The surface this binder covers is a mostly hydrophobic patch on an SCP2 domain-containing protein from Bacillota. Phenylalanines and isoleucines line the target's N-terminal helix, neighbouring helices add more nonpolar side chains, and a few charged residues sit among them. The binder is a helical minibinder of 77 residues.

Target sequence: MKFRRLITGIGLKFLGKGLVSCSKIEKAIQKELEFYEDGFIIELKVFNTDTQVAVEKVGNNFKYLGSNYNRAPDLSIAFKSYEAALMLILGQIGVYEGYAQHRFIVKGDLIASMPFIRILYYVEAYLFPKIISKKILKEIPKLSSNKIKAYIRLIA

Starting binder: DEELRREVKPFVQEMRDNPKALARLLLAILSNNEVRLARILYEELEEEFPGDPAFQFFLEAIKEELEEAERRERRRQ

Predicted complex (target, then binder):
Amino acid sequence: MKFRRLITGIGLKFLGKGLVSCSKIEKAIQKELEFYEDGFIIELKVFNTDTQVAVEKVGNNFKYLGSNYNRAPDLSIAFKSYEAALMLILGQIGVYEGYAQHRFIVKGDLIASMPFIRILYYVEAYLFPKIISKKILKEIPKLSSNKIKAYIRLIA
Amino acid sequence: DEELRREVKPFVQEMRDNPKALARLLLAILSNNEVRLARILYEELEEEFPGDPAFQFFLEAIKEELEEAERRERRRQ
Repeated sequence: MKFRRLITGIGLKFLGKGLVSCSKIEKAIQKELEFYEDGFIIELKVFNTDTQVAVEKVGNNFKYLGSNYNRAPDLSIAFKSYEAALMLILGQIGVYEGYAQHRFIVKGDLIASMPFIRILYYVEAYLFPKIISKKILKEIPKLSSNKIKAYIRLIA
Repeated sequence: DEELRREVKPFVQEMRDNPKALARLLLAILSNNEVRLARILYEELEEEFPGDPAFQFFLEAIKEELEEAERRERRRQ
């Protein structure tokens, strides 16, 4: 329990920072953000815990609020357990699969949740390859086809 | 360190059939500057997956990032 709580907290922070960075480069996310007014706060948490993060819509992007925020969220997406949160964060299930299986509780406007669910889909698809891609390009100037295939298998 | 390792090892073994999930966990931990936990997880993953070329390629890519993070951590102390 303590270890899963620890890595879930780390994972939510990672996801929150991923929301911020992906919002700066992914046009599909920027289009979804048009639904929200500036200052709209979205919280991701484990239900009935303080294991949480929040982001704020500012212009066409997200701003990272961290885990210790004193502003009430406009939309809260709460995973039903640490296990449910980890399954999504670690890519064991997809965002739409988790939504369809009722693994999280939506508090706030349900219609407002739909653009955010689509944003999470984009973030999950792109979040992990960037650190590996940068490293591969820097460390191995001549990439072999086997190393490229191994990298694609890992991120797919 | 020994207490963390005792919790990390069973988790890695439980998740051994999903190496992609374990790779994502290591990335998340390292990107959040949890250097000590990242080192422990890295070592357990290296021990658990010695014959997986794709996973060993990932670990090689992460190794330098981890070592750089450890150097930064030592300078702050």

Every structure and outcome here is a computed prediction, not an experimental measurement. Each step mutates the current lead, meaning the best design so far, and is judged against it.

## Step 1: Leu25Phe + Glu65Ile

Does predicted binding go down after Leu25Phe + Glu65Ile? Yes, sharply. In the starting design, Leu25 on the binder's helix 2 rests against the target's Ile7 and Leu90, while Glu65 on helix 4 has no lasting partner. With both changed, the binder can no longer be placed reliably on the target. A phenyl ring may be too bulky for the leucine's space, but the two mutations cannot be judged separately. The starting design remains the current lead.

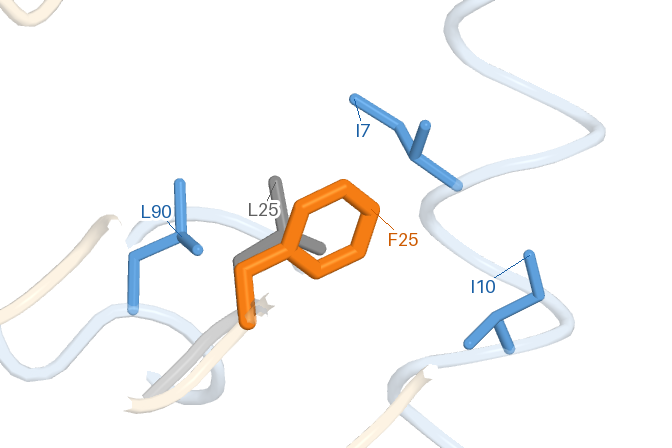
Leu25Phe, with the old side chain in gray, the new one in orange, and the target's Ile7, Ile10 and Leu90 in blue. Each close-up shows one of several predicted models, with close polar atoms joined by dashes; a bond that most other predictions lack is treated as absent in the text.

## Step 2: Asn18His

How does Asn18His affect the binder's recognition of the target? Predicted recognition looks essentially the same. This loop residue only grazes the target's Gln92, whether it is asparagine or histidine, so it probably contributes little either way. The mutation is not kept.

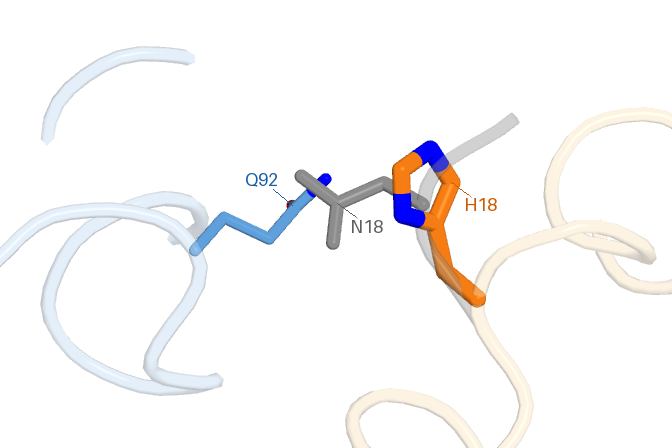
Asn18His beside the target's Gln92.

## Step 3: Val8Ile + Asn32Trp

What does Val8Ile + Asn32Trp do to binding? It is predicted to impair it severely. Position 8, on helix 1, meets the target's Phe3 before and after. On helix 2, Asn32 lies against the target's Ile10 and hydrogen bonds to that residue's backbone and to Lys17. Tryptophan gives up those bonds and spreads over the target's Ile7, Ile10, Gly11, Phe14 and Ile89.

The binder shifts, gaining some contacts and losing others, including the one between its Phe11 and the target's Ile7. The large ring may be levering the interface out of register, though Val8Ile could share the blame. Both mutations are dropped.

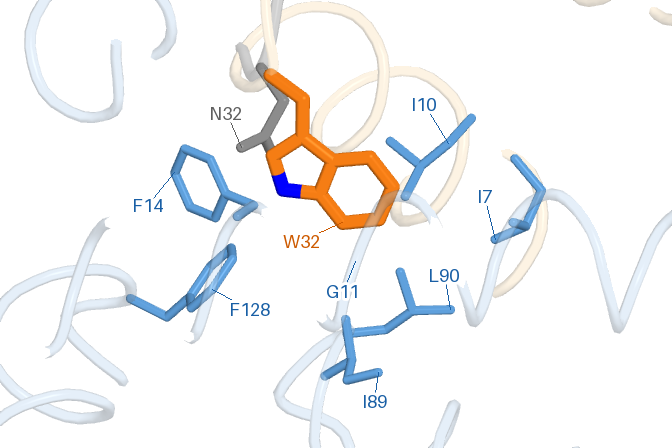
Asn32Trp, with the old binder laid onto the new pose, among target residues including Ile7, Ile10, Gly11, Phe14 and Ile89.

## Step 4: Ile29Val

Is Ile29Val harmful or helpful? Neither, according to the prediction. Ile29 on helix 2 leans on the target's Ile10, and valine, one carbon smaller, only just reaches it. That contact appears to be a minor one. The current lead keeps its isoleucine.

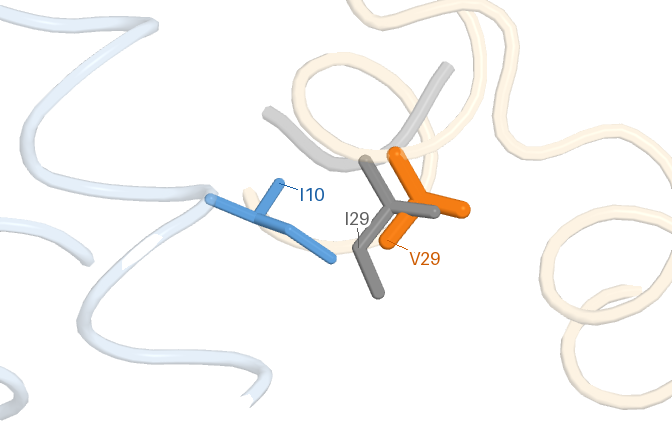
Ile29Val next to the target's Ile10.

## Step 5: Met15Gly

How would Met15Gly change the binder's engagement with the target? It greatly weakens the modelled engagement. Met15 on helix 1 lies against the target's Gln92, and glycine has no side chain to do the same. A new contact between the binder's Phe57 and the target's Leu143 does not compensate. Glycine also favors helices poorly and can leave a cavity, so the cost may lie partly in the binder's own fold. Methionine stays.

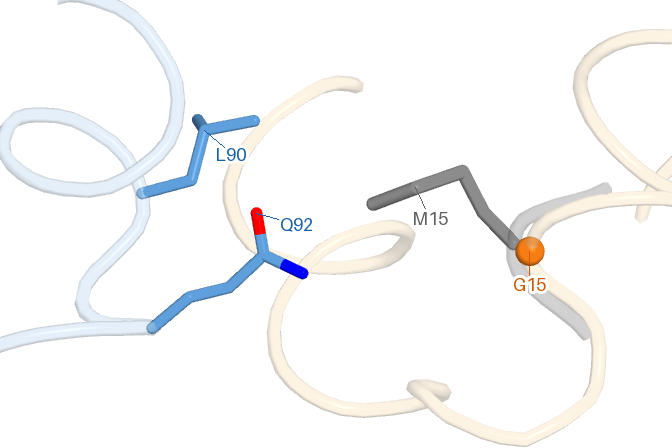
Met15Gly with the target's Leu90 and Gln92.

## Step 6: Ala28Arg

Which way does the predicted affinity move with Ala28Arg? Steeply downward. Ala28 on helix 2 sits against the target's Phe14, and with arginine there, no dependable binding arrangement emerges. A long, charged side chain is probably a poor match for this nonpolar spot, where it would have to shed water with little in return. The mutation is discarded.

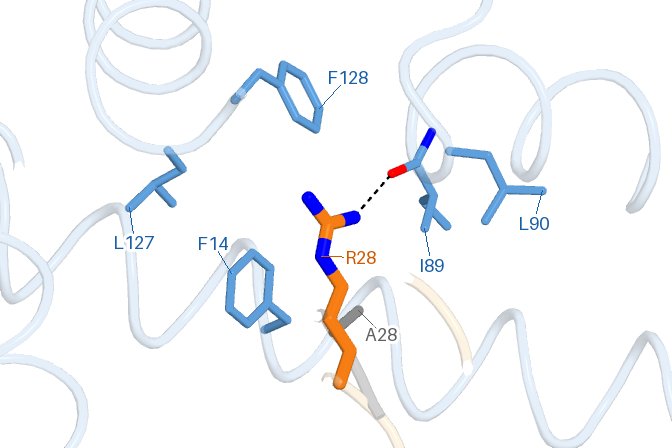
Ala28Arg among the target's Phe14, Ile89, Leu90, Leu127 and Phe128.

## Step 7: Asn32Lys

After Asn32Lys, is binding expected to fall? Yes, by a wide margin. Asparagine's hydrogen bonds to the target's Ile10 backbone and Lys17 give way to a complex whose geometry is uncertain. Lysine would bring a positive charge near the target's Lys13 and Lys17 and, like tryptophan, may simply be too long for the site. The current lead is unchanged.

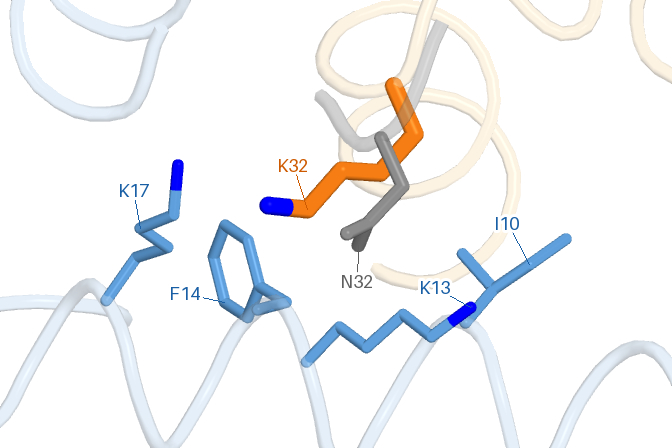
Asn32Lys with the target's Ile10, Lys13, Phe14 and Lys17.

## Step 8: Leu25Ile + Ser31Ile

What is the effect of Leu25Ile + Ser31Ile on recognition? In the prediction, it suffers badly. Both residues are on helix 2, where Leu25 meets the target's Ile7 and Leu90, and Ser31 meets its Phe14. The double mutant has no trustworthy placement on the target. Isoleucine branches close to the backbone and could crowd either site, but this step cannot tell us which. Neither mutation is kept.

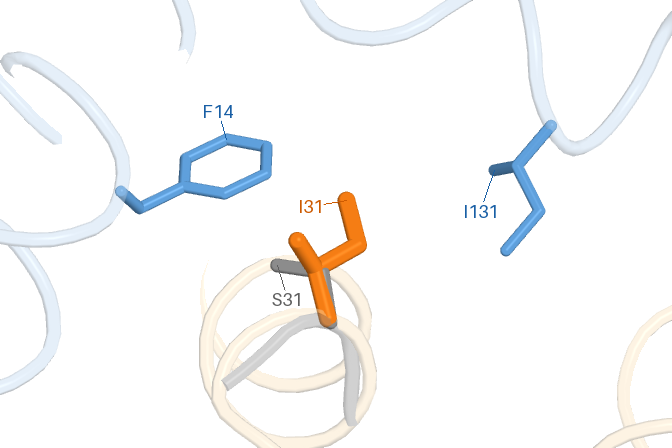
Ser31Ile, with the variant laid onto the earlier design's pose, near the target's Phe14 and Ile131.

## Step 9: Leu37Thr

What does Leu37Thr do to binding? It impairs predicted binding. Leu37 on helix 3 lightly brushes the target's Phe3, Leu6, Ile7 and Ile10. Threonine settles more closely against Phe3 and Leu6, but the binder moves. Helix 1 gains contacts at the target's N-terminus, while helix 2 loses contacts with the target's Ile10, Phe14 and Leu90. Leucine may therefore help position the binder despite its light touch, and it stays.

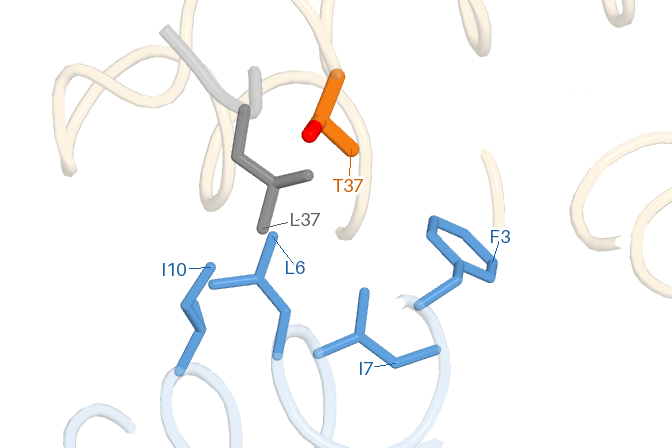
Leu37Thr facing the target's Phe3, Leu6, Ile7 and Ile10.

## Step 10: Arg24Tyr

Does Arg24Tyr help or harm? It is predicted to do considerable harm. Arg24 on helix 2 does two jobs, lying along the target's Leu90, Gly91 and Phe128 and forming a salt bridge with Glu124. Tyrosine keeps only Phe128, and the shifted binder also loses its Ser31 contact with the target's Phe14 and its hydrogen bond to Lys17. A rigid, neutral ring seems unable to reproduce arginine's fit near Leu90 or its charge pairing. Arginine is retained.

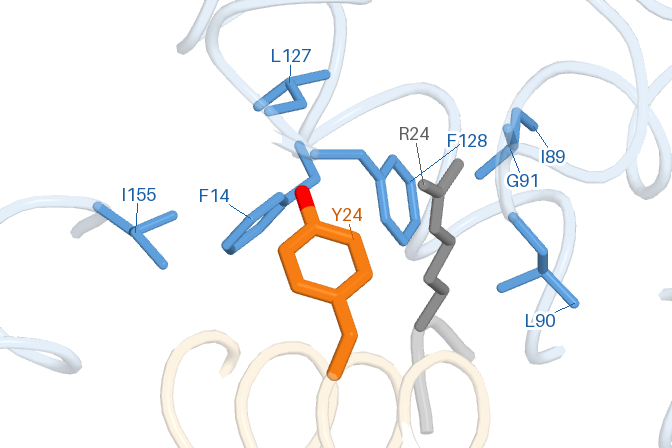
Arg24Tyr among target residues including Ile89, Leu90, Gly91 and Phe128.

## Step 11: Leu37Asp

How would Leu37Asp alter engagement with the target? It weakens predicted engagement drastically. Where leucine skimmed the target's Phe3, Leu6, Ile7 and Ile10, aspartate leaves the binder's position unresolved. Together with threonine, this suggests a preference for nonpolar chemistry: a polar side chain costs something and a charged one costs much more. The starting design is still the current lead.

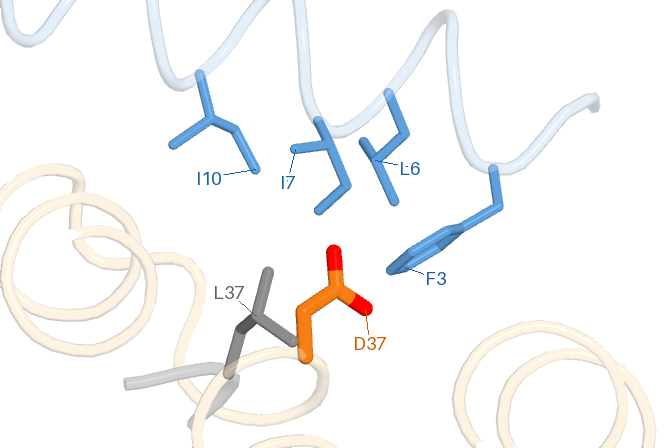
Leu37Asp with the target's Phe3, Leu6, Ile7 and Ile10.

## Step 12: Ser31Ala

In which direction does the computed affinity move with Ser31Ala? Upward. Both side chains sit against the target's Phe14. The binder adjusts its position, so that its Glu65 gains a salt bridge to the target's Lys135 and its Phe57 leaves the target's Ile140. Alanine plausibly helps by presenting a small nonpolar face to the aromatic ring, and it also favors a helix more than serine does. This variant becomes the current lead.

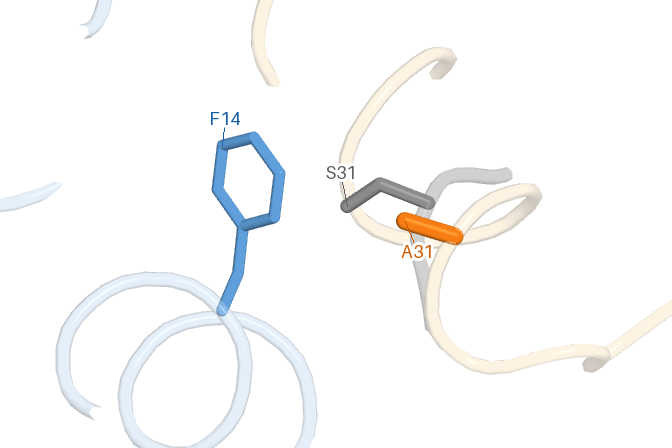
Ser31Ala beside the target's Phe14.

## Step 13: Glu7Gly

Does predicted binding drop with Glu7Gly? No, it goes up instead. Glu7 on helix 1 rests on the target's Phe3, which glycine hardly reaches. Elsewhere, the binder's Glu3 gains a salt bridge to the target's Lys2, and its Pro53 and Ala61 meet the target's Tyr151 and Ile140, while its Phe57 parts from Lys147.

Removing a charge beside a phenyl ring may help, but the local contacts do not clearly explain the gain. Glu7Gly joins Ser31Ala in the current lead.

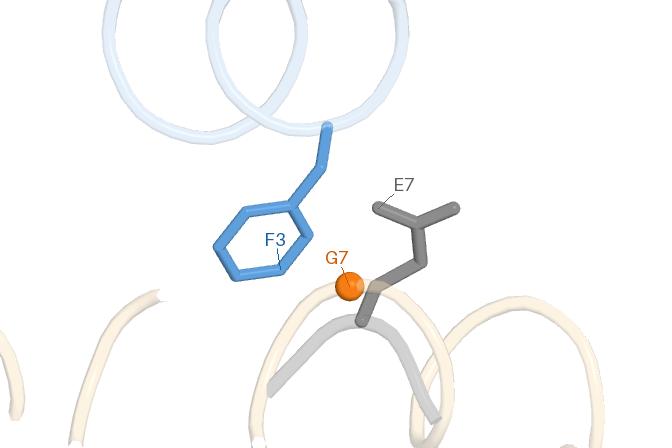
Glu7Gly next to the target's Phe3.

## Step 14: Arg24Asn + Ala28Ile

How well does the binder recognise the target after Arg24Asn + Ala28Ile? About as well as before, by prediction. In the current lead, Arg24 hydrogen bonds to the backbone of the target's Ile89, pairs with Glu124 and contacts Leu90, Phe128 and Ile132. Asparagine holds only Leu90, adding a hydrogen bond to its backbone.

Meanwhile the binder shifts, and its Ile28 reaches beyond the target's Phe14 to Ile10, Ile89 and Phe128. Extra nonpolar contact at position 28 may offset a loss at 24, though neither mutation is tested alone. The pair is not carried forward.

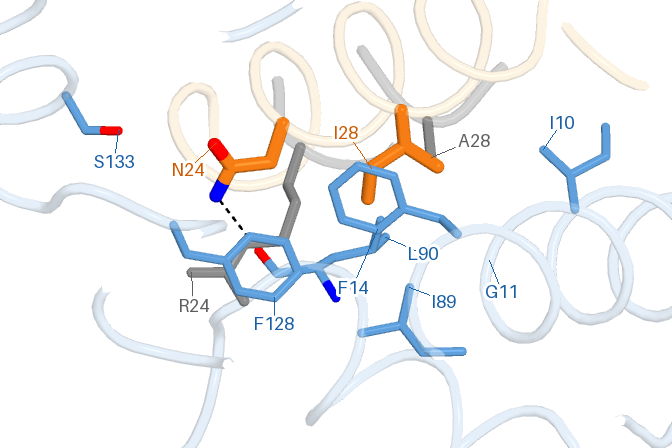
Arg24Asn + Ala28Ile with target residues including Ile10, Phe14, Ile89, Leu90 and Phe128.

## Step 15: Lys20Ala + Arg24Asn

What does Lys20Ala + Arg24Asn do to binding? It is expected to impair it. Lys20 on helix 2 has no regular partner, whereas alanine touches the target's Ser133. Asn24 again bonds to the backbone of the target's Leu90 and this time keeps Phe128 and Ile132, but the Glu124 salt bridge and the Ile89 hydrogen bond are gone.

The binder also shifts and trades contacts elsewhere. Losing arginine's polar interactions is a plausible cause, although Lys20Ala may contribute. The current lead stands.

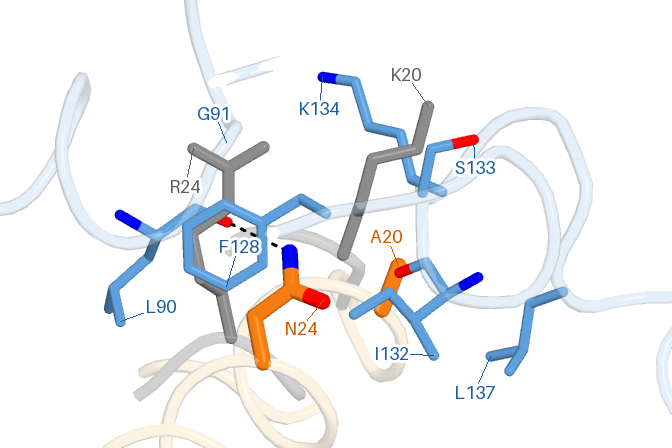
Lys20Ala + Arg24Asn with target residues including Leu90, Phe128, Ile132 and Ser133.

## Step 16: Ala28Ile + Asn32Thr

Is Ala28Ile + Asn32Thr harmful or helpful? Helpful, the prediction suggests. Ile28 lies against the target's Phe14, as alanine did. Thr32 gives up asparagine's hydrogen bonds, keeps the target's Ile10 and adds Phe14. The binder shifts, and its Met15, Ile29 and Pro53 lose their contacts with the target's Gln92, Ile10 and Tyr151.

A snugger nonpolar setting for Phe14 may outweigh those losses, but the credit belongs to the pair. Both mutations enter the current lead.

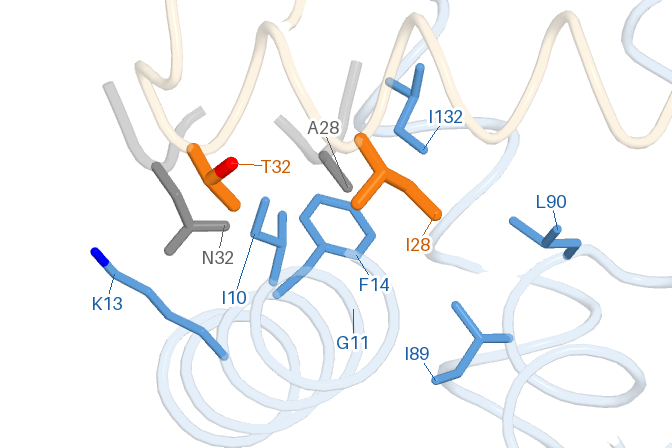
Ala28Ile + Asn32Thr with target residues including Ile10, Gly11, Phe14 and Ile89.

## The final design

The best design carries Glu7Gly + Ala28Ile + Ser31Ala + Asn32Thr. It is predicted to bind far better than the starting design, and its interface is modelled with confidence.

Final binder: DEELRRGVKPFVQEMRDNPKALARLLLIILATNEVRLARILYEELEEEFPGDPAFQFFLEAIKEELEEAERRERRRQ

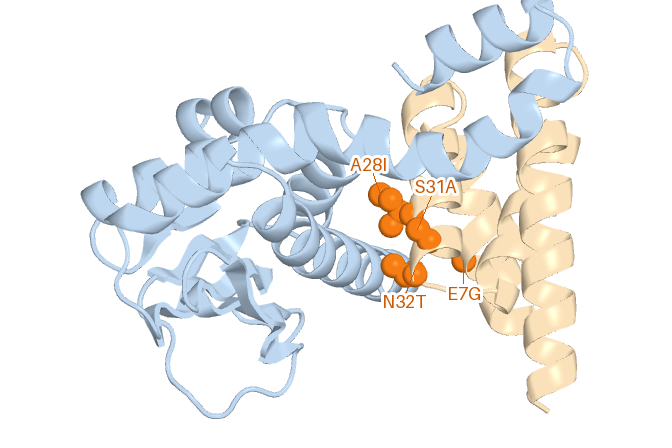
The whole final complex, with the target in pale blue, the binder in pale orange and the side chains that differ from the start as orange spheres.

## What this target wants

The predictions favor a binder whose helix 2 covers the target's Ile10 and Phe14 with compact, largely nonpolar side chains. The binder's Ile28, Ala31 and Thr32 all meet Phe14, while its Leu25 spans the target's Ile7 and Leu90. Arginine is favored at position 24, where it combines contact with the target's Leu90, a hydrogen bond to the Ile89 backbone and a salt bridge to Glu124. Asparagine there breaks even only when paired with Ile28.

On helix 1, the nonpolar Val8 and Phe11 cover the target's Phe3, and Glu14 pairs with the target's Arg4, although positions 11 and 14 are never varied. Glycine is preferred to glutamate at position 7. The binder's Leu27, Glu34 and Phe57 complete the interface at the target's Ile132, Ile10 and Leu143, respectively.

The predictions argue against arginine at binder position 28, lysine at 32, tyrosine at 24, glycine at 15 and polar or charged residues at 37. Tryptophan at 32, isoleucine at 31 and replacements for Leu25 also look risky, though they appear only in double mutants. Overall, the modelled target rewards side chains that fit its hydrophobic surface closely, with charges placed where they have a partner.